Antibody mutations at the interface with human eL38

A proline, the second of an adjacent pair, marked the loop beside two helices where an antibody Fv was modelled on human large ribosomal subunit protein eL38. All structures and binding effects described here were computed, not measured.

Target sequence: MPRKIEEIKDFLLTARRKDAKSVKIKKNKDNVKFKVRCSRYLYTLVITDKEKAEKLKQSLPPGLAVKELK

Starting Fv: VH: EVQLVQSGAEVKKPGESLKISCKGSGYGFIYSWIAWVRQMPGKGLEWMGMILIAYGLTRYSPSFQGQVTISADKSITTAYLQWSSLKASDTAMYYCARDNSRTRTAFAYWGQGTLVTVSS VL: DIVMTQTPLSSPVTLGQPASISCRSSQSLLASDGNNWLSWLQQRPGQPPRLLIYKASNRASGVPDRFSGSGAGTDFTLKISRVEAEDVGVYYCMQEFGGSITFGGGTKVEIK

Co-folded model of the target and the binder:
């Protein structure tokens, strides 16, 4: 089931969970979407600030598969 | 160049408090996970926990949860490891380590270590 | 937690001869992107650890090509093709795949 995350720190905590499997990043014209797949849910964070999105990419944990779409 | 500079060696008595530091340089330091690693004399490496300074996030190894406090001061790009009451068994070398965000590899950069000696 | 088991515990080697260190994980370290999230660290006497190999087979910056990593899933190997005096130290495998970090017990490489 999809779920929205509103804060960067909550997304990062989710990405650090033992059941986090992968992250997908999609750049749209007005935002960047980060999606973390866990066992039960797909969690989505939407960021409009491109600089904050680049910093979030830097902070994604090692050991987690990351794919940038498009 | 990425450097992690740790505070100097400490000689303490059981029951005393202690706070040791790991200062990073470079723009990306606060957006990287900074880990603390213990190495007891003649022993291997043990992960204690880590901090992501930019967002105030901390993770602890179950073995160290409640035993130490990991904190930071973002304004001086410094992470801390802290004991409220030291034990003789806390005698060890303590390292900080940082990942490489470009290659997404853990523990790519290491501090020089802080030797903590706790004895009566 | 993922348990990392290293063998041998000690590896005495003649200068110029190869060394081989094994690491086995209790769970597969193969991620959905095809990477095996296994690293090798070197700790020379009196020095901090340094990263040698990441993602099972990639040499970190400044690491000589006599060091190579191989393996997949649960079984990994670090090889030194010709051991030099500066290679003396303890080698650790390490994983961050399961949301926590665990190290192998270490393998001491020494000159006999």
């Amino acid at each position: 089931m999809p779920r929205k995350i509103e804060e960067i720190k909550d997304f990062l905590l989710t990405a650090r969970r033992k059941d986090a499997k992968s992250v997908k990043i999609k750049k749209n014209k007005d935002n960047v979407k980060f999606k973390v797949r866990c066992s039960r849910y797909l969690y989505t964070l939407v960021i409009t600030d491109k600089e904050k999105a680049e910093k979030l990419k830097q902070s994604l944990p090692p050991g987690l598969a990351v794919k940038e779409l498009k | 160049e990425v450097q992690l500079v740790q505070s100097g060696a400490e000689v303490k008595k059981p029951g005393e408090s202690l706070k040791i530091s790991c200062k990073g340089s470079g723009y990306g330091f606060i957006y990287s996970w900074i880990a603390w690693v213990r190495q007891m004399p003649g022993k291997g490496l043990e992960w204690m926990g880590m901090i992501l300074i930019a967002y105030g996030l901390t993770r602890y190894s179950p073995s160290f949860q409640g035993q130490v406090t990991i904190s930071a001061d973002k304004s001086i790009t410094t992470a801390y490891l802290q004991w409220s009451s030291l034990k003789a068994s806390d005698t060890a070398m303590y390292y900080c380590a940082r990942d490489n965000s470009r290659t997404r590899t853990a523990f790519a950069y290491w501090g020089q270590g802080t030797l903590v000696t706790v004895s009566s | 937690d993922i348990v990392m088991t290293q063998t041998p515990l000690s590896s005495p080697v003649t200068l110029g001869q190869p060394a081989s260190i094994s690491c086995r994980s209790s769970q597969s370290l193969l991620a959905s992107d095809g990477n095996n999230w296994l690293s090798w660290l070197q700790q020379r006497p009196g020095q901090p650890p340094r990263l040698l190999i990441y993602k099972a087979s990639n040499r970190a910056s400044g690491v000589p090509d006599r060091f190579s990593g191989s393996g997949a899933g649960t079984d990994f190997t670090l090889k030194i093709s010709r051991v030099e005096a500066e290679d003396v130290g303890v080698y650790y495998c390490m994983q961050e795949f399961g949301g926590s970090i665990t190290f192998g017990g270490g393998t001491k490489v020494e000159i006999k």

Numbering is sequential along each chain; antibody residues are labelled heavy or light, and unlabelled residues are the target's. Initially, that proline, P62, lay against heavy A106, light W37 and light E96. Heavy CDR1 met the K55–S59 helix, and heavy CDR2 covered the I8–R16 helix. Each step mutated the best design so far, the incumbent, and was compared with it.

Step 1 introduced light S32L in CDR1, where serine grazed K21, S22 and A65. Predicted binding was unchanged relative to the incumbent, which was retained. Leucine settled against K21, apparently adding little at this edge of the site.

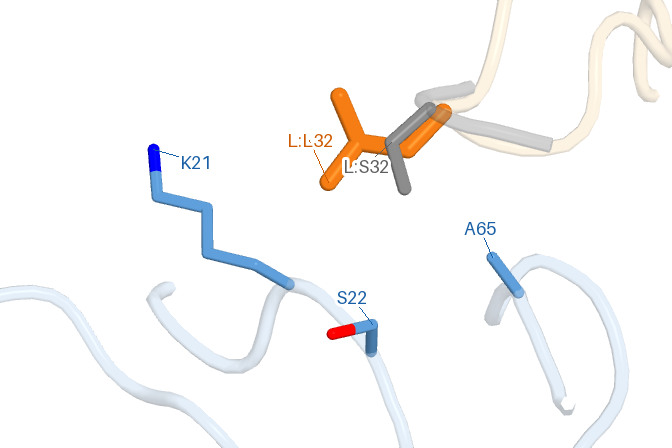
Light S32L near K21, S22 and A65, with the old side chain gray, the new one orange and target residues blue. Only one of the repeated predictions is pictured each time, with dashes for its possible hydrogen bonds; some don't hold up in repeat predictions, and the text doesn't count them.

Step 2 combined heavy I53L/L57I in CDR2 with light F97L in CDR3. Heavy L57 lay against K9, L12 and L13, heavy I53 had no stable contact, and light F97 brushed G63. The variant seemed, by prediction, to bind slightly more strongly and became the incumbent. Contacts at all three positions stayed the same and did not explain the gain.

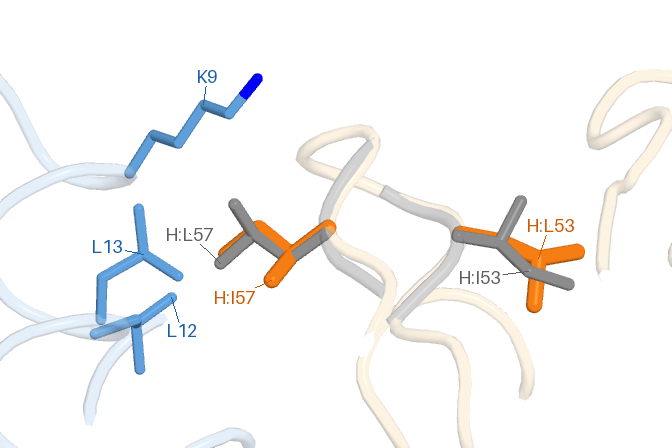
Heavy I53L/L57I with K9, L12 and L13.

Step 3 made heavy Y31F/L53I and light G98Q. Heavy Y31 in CDR1 rested on K55 and Q58 and formed a backbone hydrogen bond to S59. Heavy L53 lacked steady contacts, and light G98 skimmed R16, R17 and K18. The variant was predicted to bind worse and was dropped. Phenylalanine kept K55 and S59 but lost Q58, while the other new residues contacted little. The missing hydroxyl may have mattered, but its effect was not isolated.

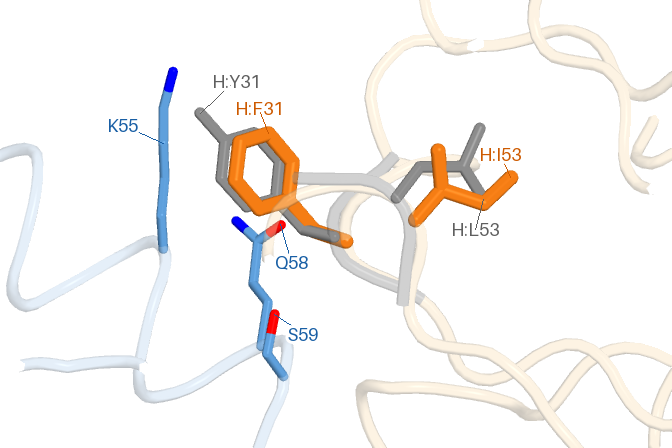
Heavy Y31F/L53I with K55, Q58 and S59.

Step 4 changed the same tyrosine over K55 and Q58 alone, as heavy Y31D. The computed verdict was a large impairment, and the incumbent stood. Aspartate formed a salt bridge with K55 and kept the backbone bond to S59, but the ring's packing disappeared. An ion pair that must compete with water was probably a poor substitute for an aromatic face along the lysine's aliphatic chain.

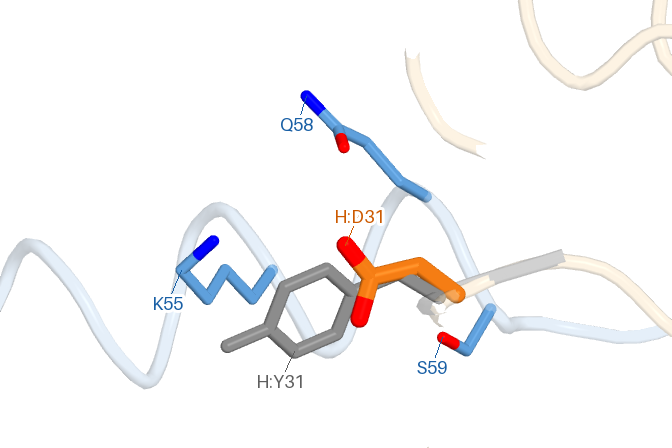
Heavy Y31D beside K55, Q58 and S59.

Step 5 joined heavy G56S to light W37F/E96Q. Heavy G56 grazed K9, light W37 covered P62 and G63, and light E96 by now only brushed that pair. Modelled binding was essentially unchanged, so the mutations were not kept. Light F37 contacted G63 and L64, and light Q96 met G63, while heavy I57 lost L13 and heavy R59 lost its bond to R16. Gains and losses may have cancelled.

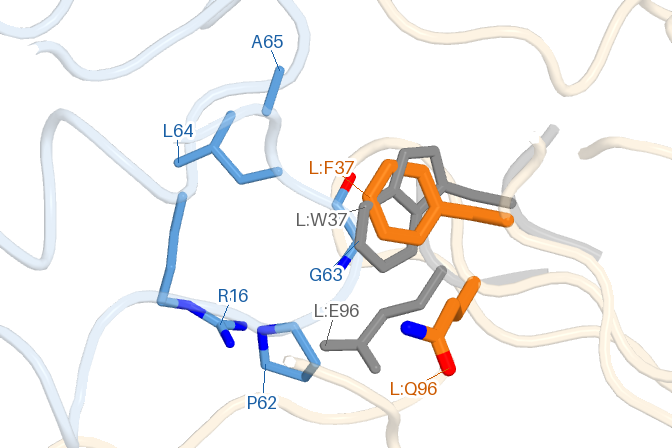
Light W37F/E96Q with R16 and the P62–A65 segment.

Step 6 introduced heavy W33Q/D99I/A106E. Heavy W33 leaned on R16 and hydrogen-bonded to the S59 backbone, while heavy D99 and heavy A106, both in CDR3, touched P62. In the prediction, the variant appeared to bind less strongly than the incumbent, and it was discarded. The pose shifted, and glutamine bonded to R16, but neither new CDR3 residue held the target. Losing the indole or placing a charge near the nonpolar proline could each have been costly.

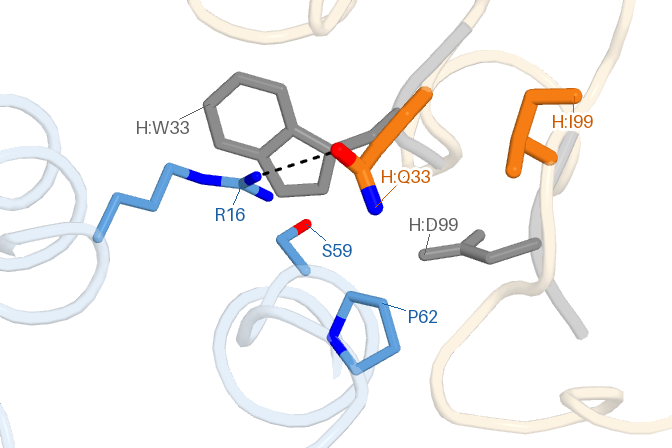
Heavy W33Q/D99I with R16, S59 and P62.

Step 7 combined heavy G56S/D99S with light I101V. Heavy G56 skimmed K9, heavy D99 lay against P62, and light I101 had no stable contact. The variant was predicted to bind better and became the incumbent. The serines touched the target only lightly, and the valine made no steady contact. However, heavy W33 traded R16 for P61 and P62, and heavy M50 traded R16 for P62. A smaller, neutral residue at heavy position 99 may have let these hydrophobic groups reach the prolines, although no mutation could be credited alone.

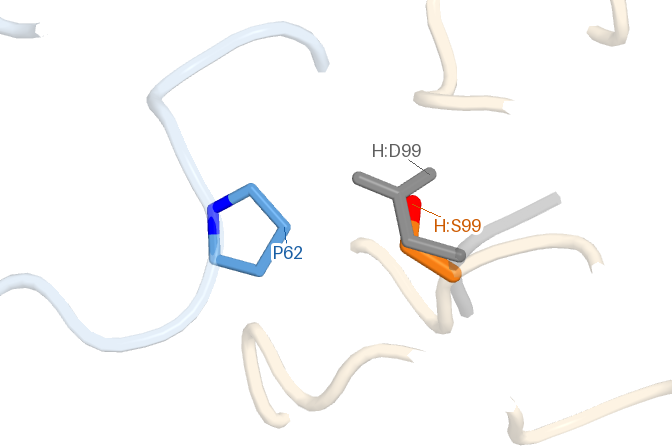
Heavy D99S beside P62.

Step 8 made heavy Y27M/T105L and light G99D. Heavy Y27 hydrogen-bonded to K55, heavy T105 grazed P62, and light G99 shared a backbone-to-backbone bond with P62. The predicted result was impaired binding, and the set was rejected. Methionine lay against K55, leucine had no steady contact, and aspartate exchanged the P62 bond for a salt bridge with K18. Heavy W33 also lost S59, P61 and P62, suggesting that the new ion pair could not offset a looser hold on the loop.

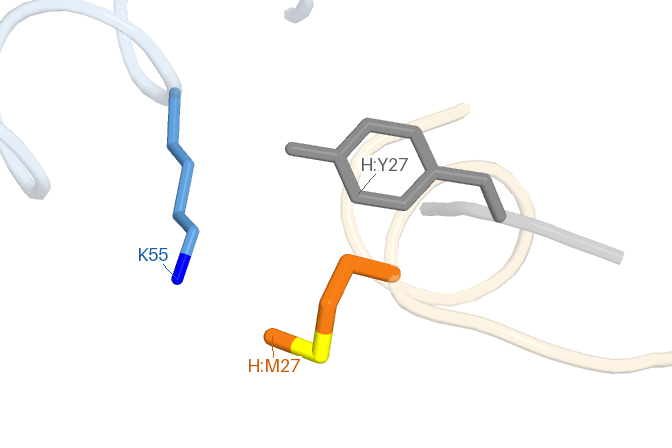
Heavy Y27M near K55, with the old binder superimposed on the new pose.

Step 9 introduced heavy I57L/A106P and light G98A. Heavy I57 spanned K9, L12, L13 and R16, heavy A106 touched P62, and the light G98 backbone bonded to that of G63. Computed binding weakened relative to the incumbent, which remained. Leucine lost R16, the new proline only brushed P62, and alanine met K18 without the G63 bond. Heavy W33 and heavy M50 left the target prolines, again pointing to the loop without identifying the mutation responsible.

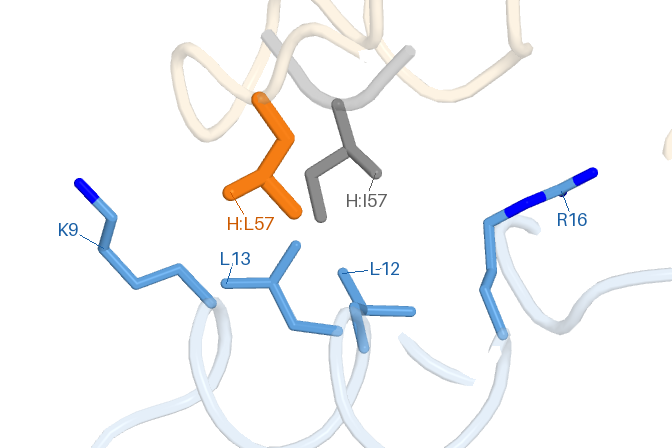
Heavy I57L with K9, L12, L13 and R16.

Step 10 tested light D33I in CDR1, where aspartate rested on A65. The modelled variant seemed to bind about as strongly as the incumbent and was not adopted. Isoleucine reached both S22 and A65, but the loss of contacts with L60, P62 and G63 elsewhere may have offset this.

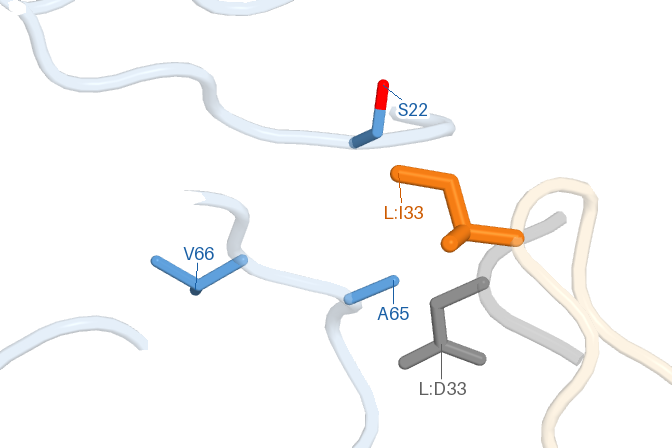
Light D33I near S22, A65 and V66.

Step 11 made heavy F107L at a CDR3 position without stable target contact. The variant was predicted to bind slightly better and became the incumbent. Leucine likewise stayed off the target. Heavy S101 gained a hydrogen bond to the Q58 backbone, while heavy I57 lost R16 and heavy R104 lost L60. Any benefit was presumably indirect, through the shape of CDR3.

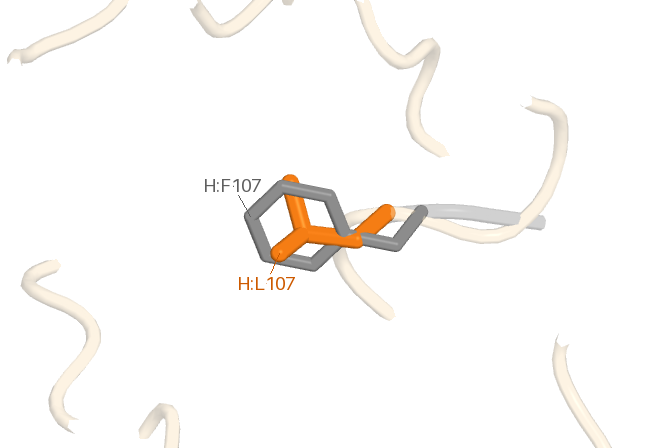
Heavy F107L, with no target residue near enough to draw.

Step 12 introduced heavy Y31F/S32G/S101K. Heavy Y31 now contacted K55 and S59, heavy S32 had no steady partner, and heavy S101 touched Q58 and bonded to its backbone. The computed verdict was no appreciable change, and the incumbent stayed. Phenylalanine preserved the tyrosine's contacts, and lysine both touched and hydrogen-bonded to Q58. In this background, the ring at heavy position 31 appeared sufficient without its hydroxyl.

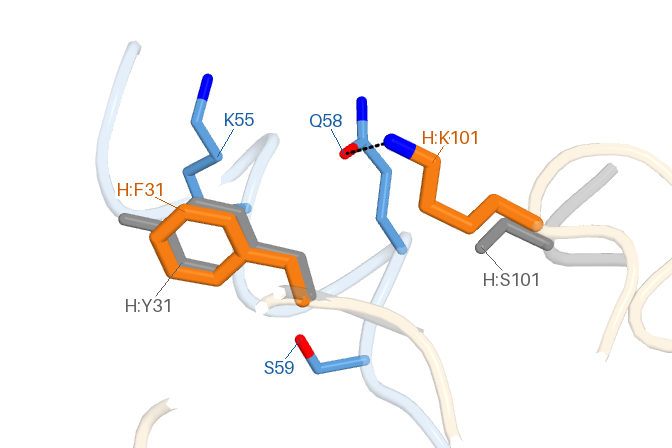
Heavy Y31F/S101K with K55, Q58 and S59.

Step 13 tested heavy S99A, replacing a serine that by then had no stable target contact. Predicted binding was unchanged, and serine was kept. Alanine reached P62, while some heavy CDR2 contacts with K9 and R16 lapsed. Either small, neutral side chain seemed acceptable here.

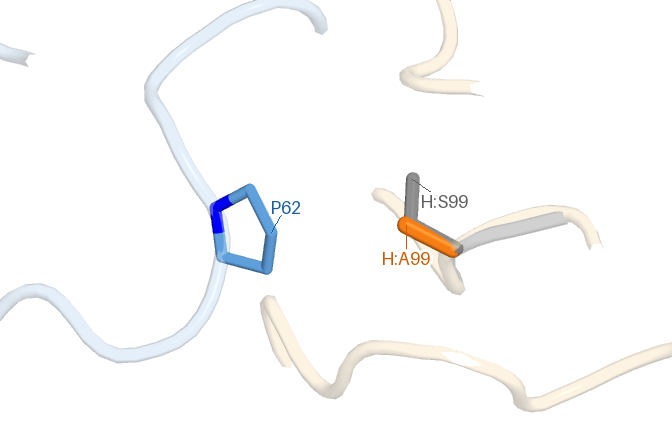
Heavy S99A beside P62.

Step 14 made heavy R104N/T105V/L107N in CDR3. Heavy R104 lay against V66 and bonded backbone to backbone with G63, heavy T105 skimmed P62, and heavy L107 had no steady partner. By prediction, the variant seemed to bind about as strongly as the incumbent, which was retained. Heavy N104 lost V66 but kept the G63 bond, and the other two positions gained no contacts. That bond does not require an arginine side chain, which may explain the tolerance.

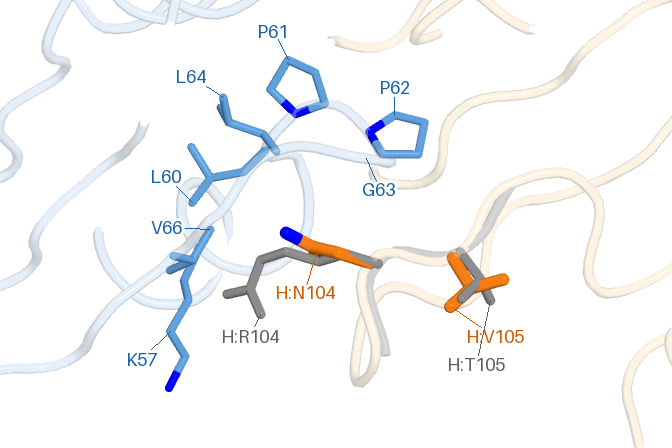
Heavy R104N/T105V with K57, the L60–L64 segment and V66.

The best design overall came from step 11 and was predicted to bind far better than the start, with a confidently modelled interface. It carried heavy I53L/G56S/L57I/D99S/F107L and light F97L/I101V.

Final Fv: VH: EVQLVQSGAEVKKPGESLKISCKGSGYGFIYSWIAWVRQMPGKGLEWMGMILLAYSITRYSPSFQGQVTISADKSITTAYLQWSSLKASDTAMYYCARSNSRTRTALAYWGQGTLVTVSS VL: DIVMTQTPLSSPVTLGQPASISCRSSQSLLASDGNNWLSWLQQRPGQPPRLLIYKASNRASGVPDRFSGSGAGTDFTLKISRVEAEDVGVYYCMQELGGSVTFGGGTKVEIK

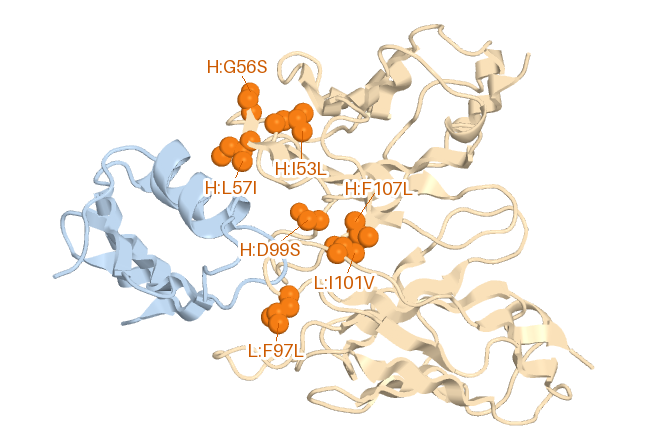
The final complex, with the target pale blue, the binder pale orange and side chains that differ from the start as orange spheres.

Overall, the predictions favored hydrophobic cover for the P61–P62 pair from heavy W33, heavy M50 and heavy A106, with a small, neutral residue at heavy position 99. Light W37 and the backbones of heavy R104 and light G98 held the neighboring G63. On the helices, the preferred design placed an aromatic ring at heavy position 31 against K55, and heavy L52, heavy Y55 and heavy I57 around L12. The predictions most clearly disfavored trading that ring for aspartate, despite the resulting salt bridge. Replacing heavy W33, heavy A106, light G98 or light G99 also accompanied weaker predicted binding, though only in combinations, so these residues around the proline loop appeared safest left in place.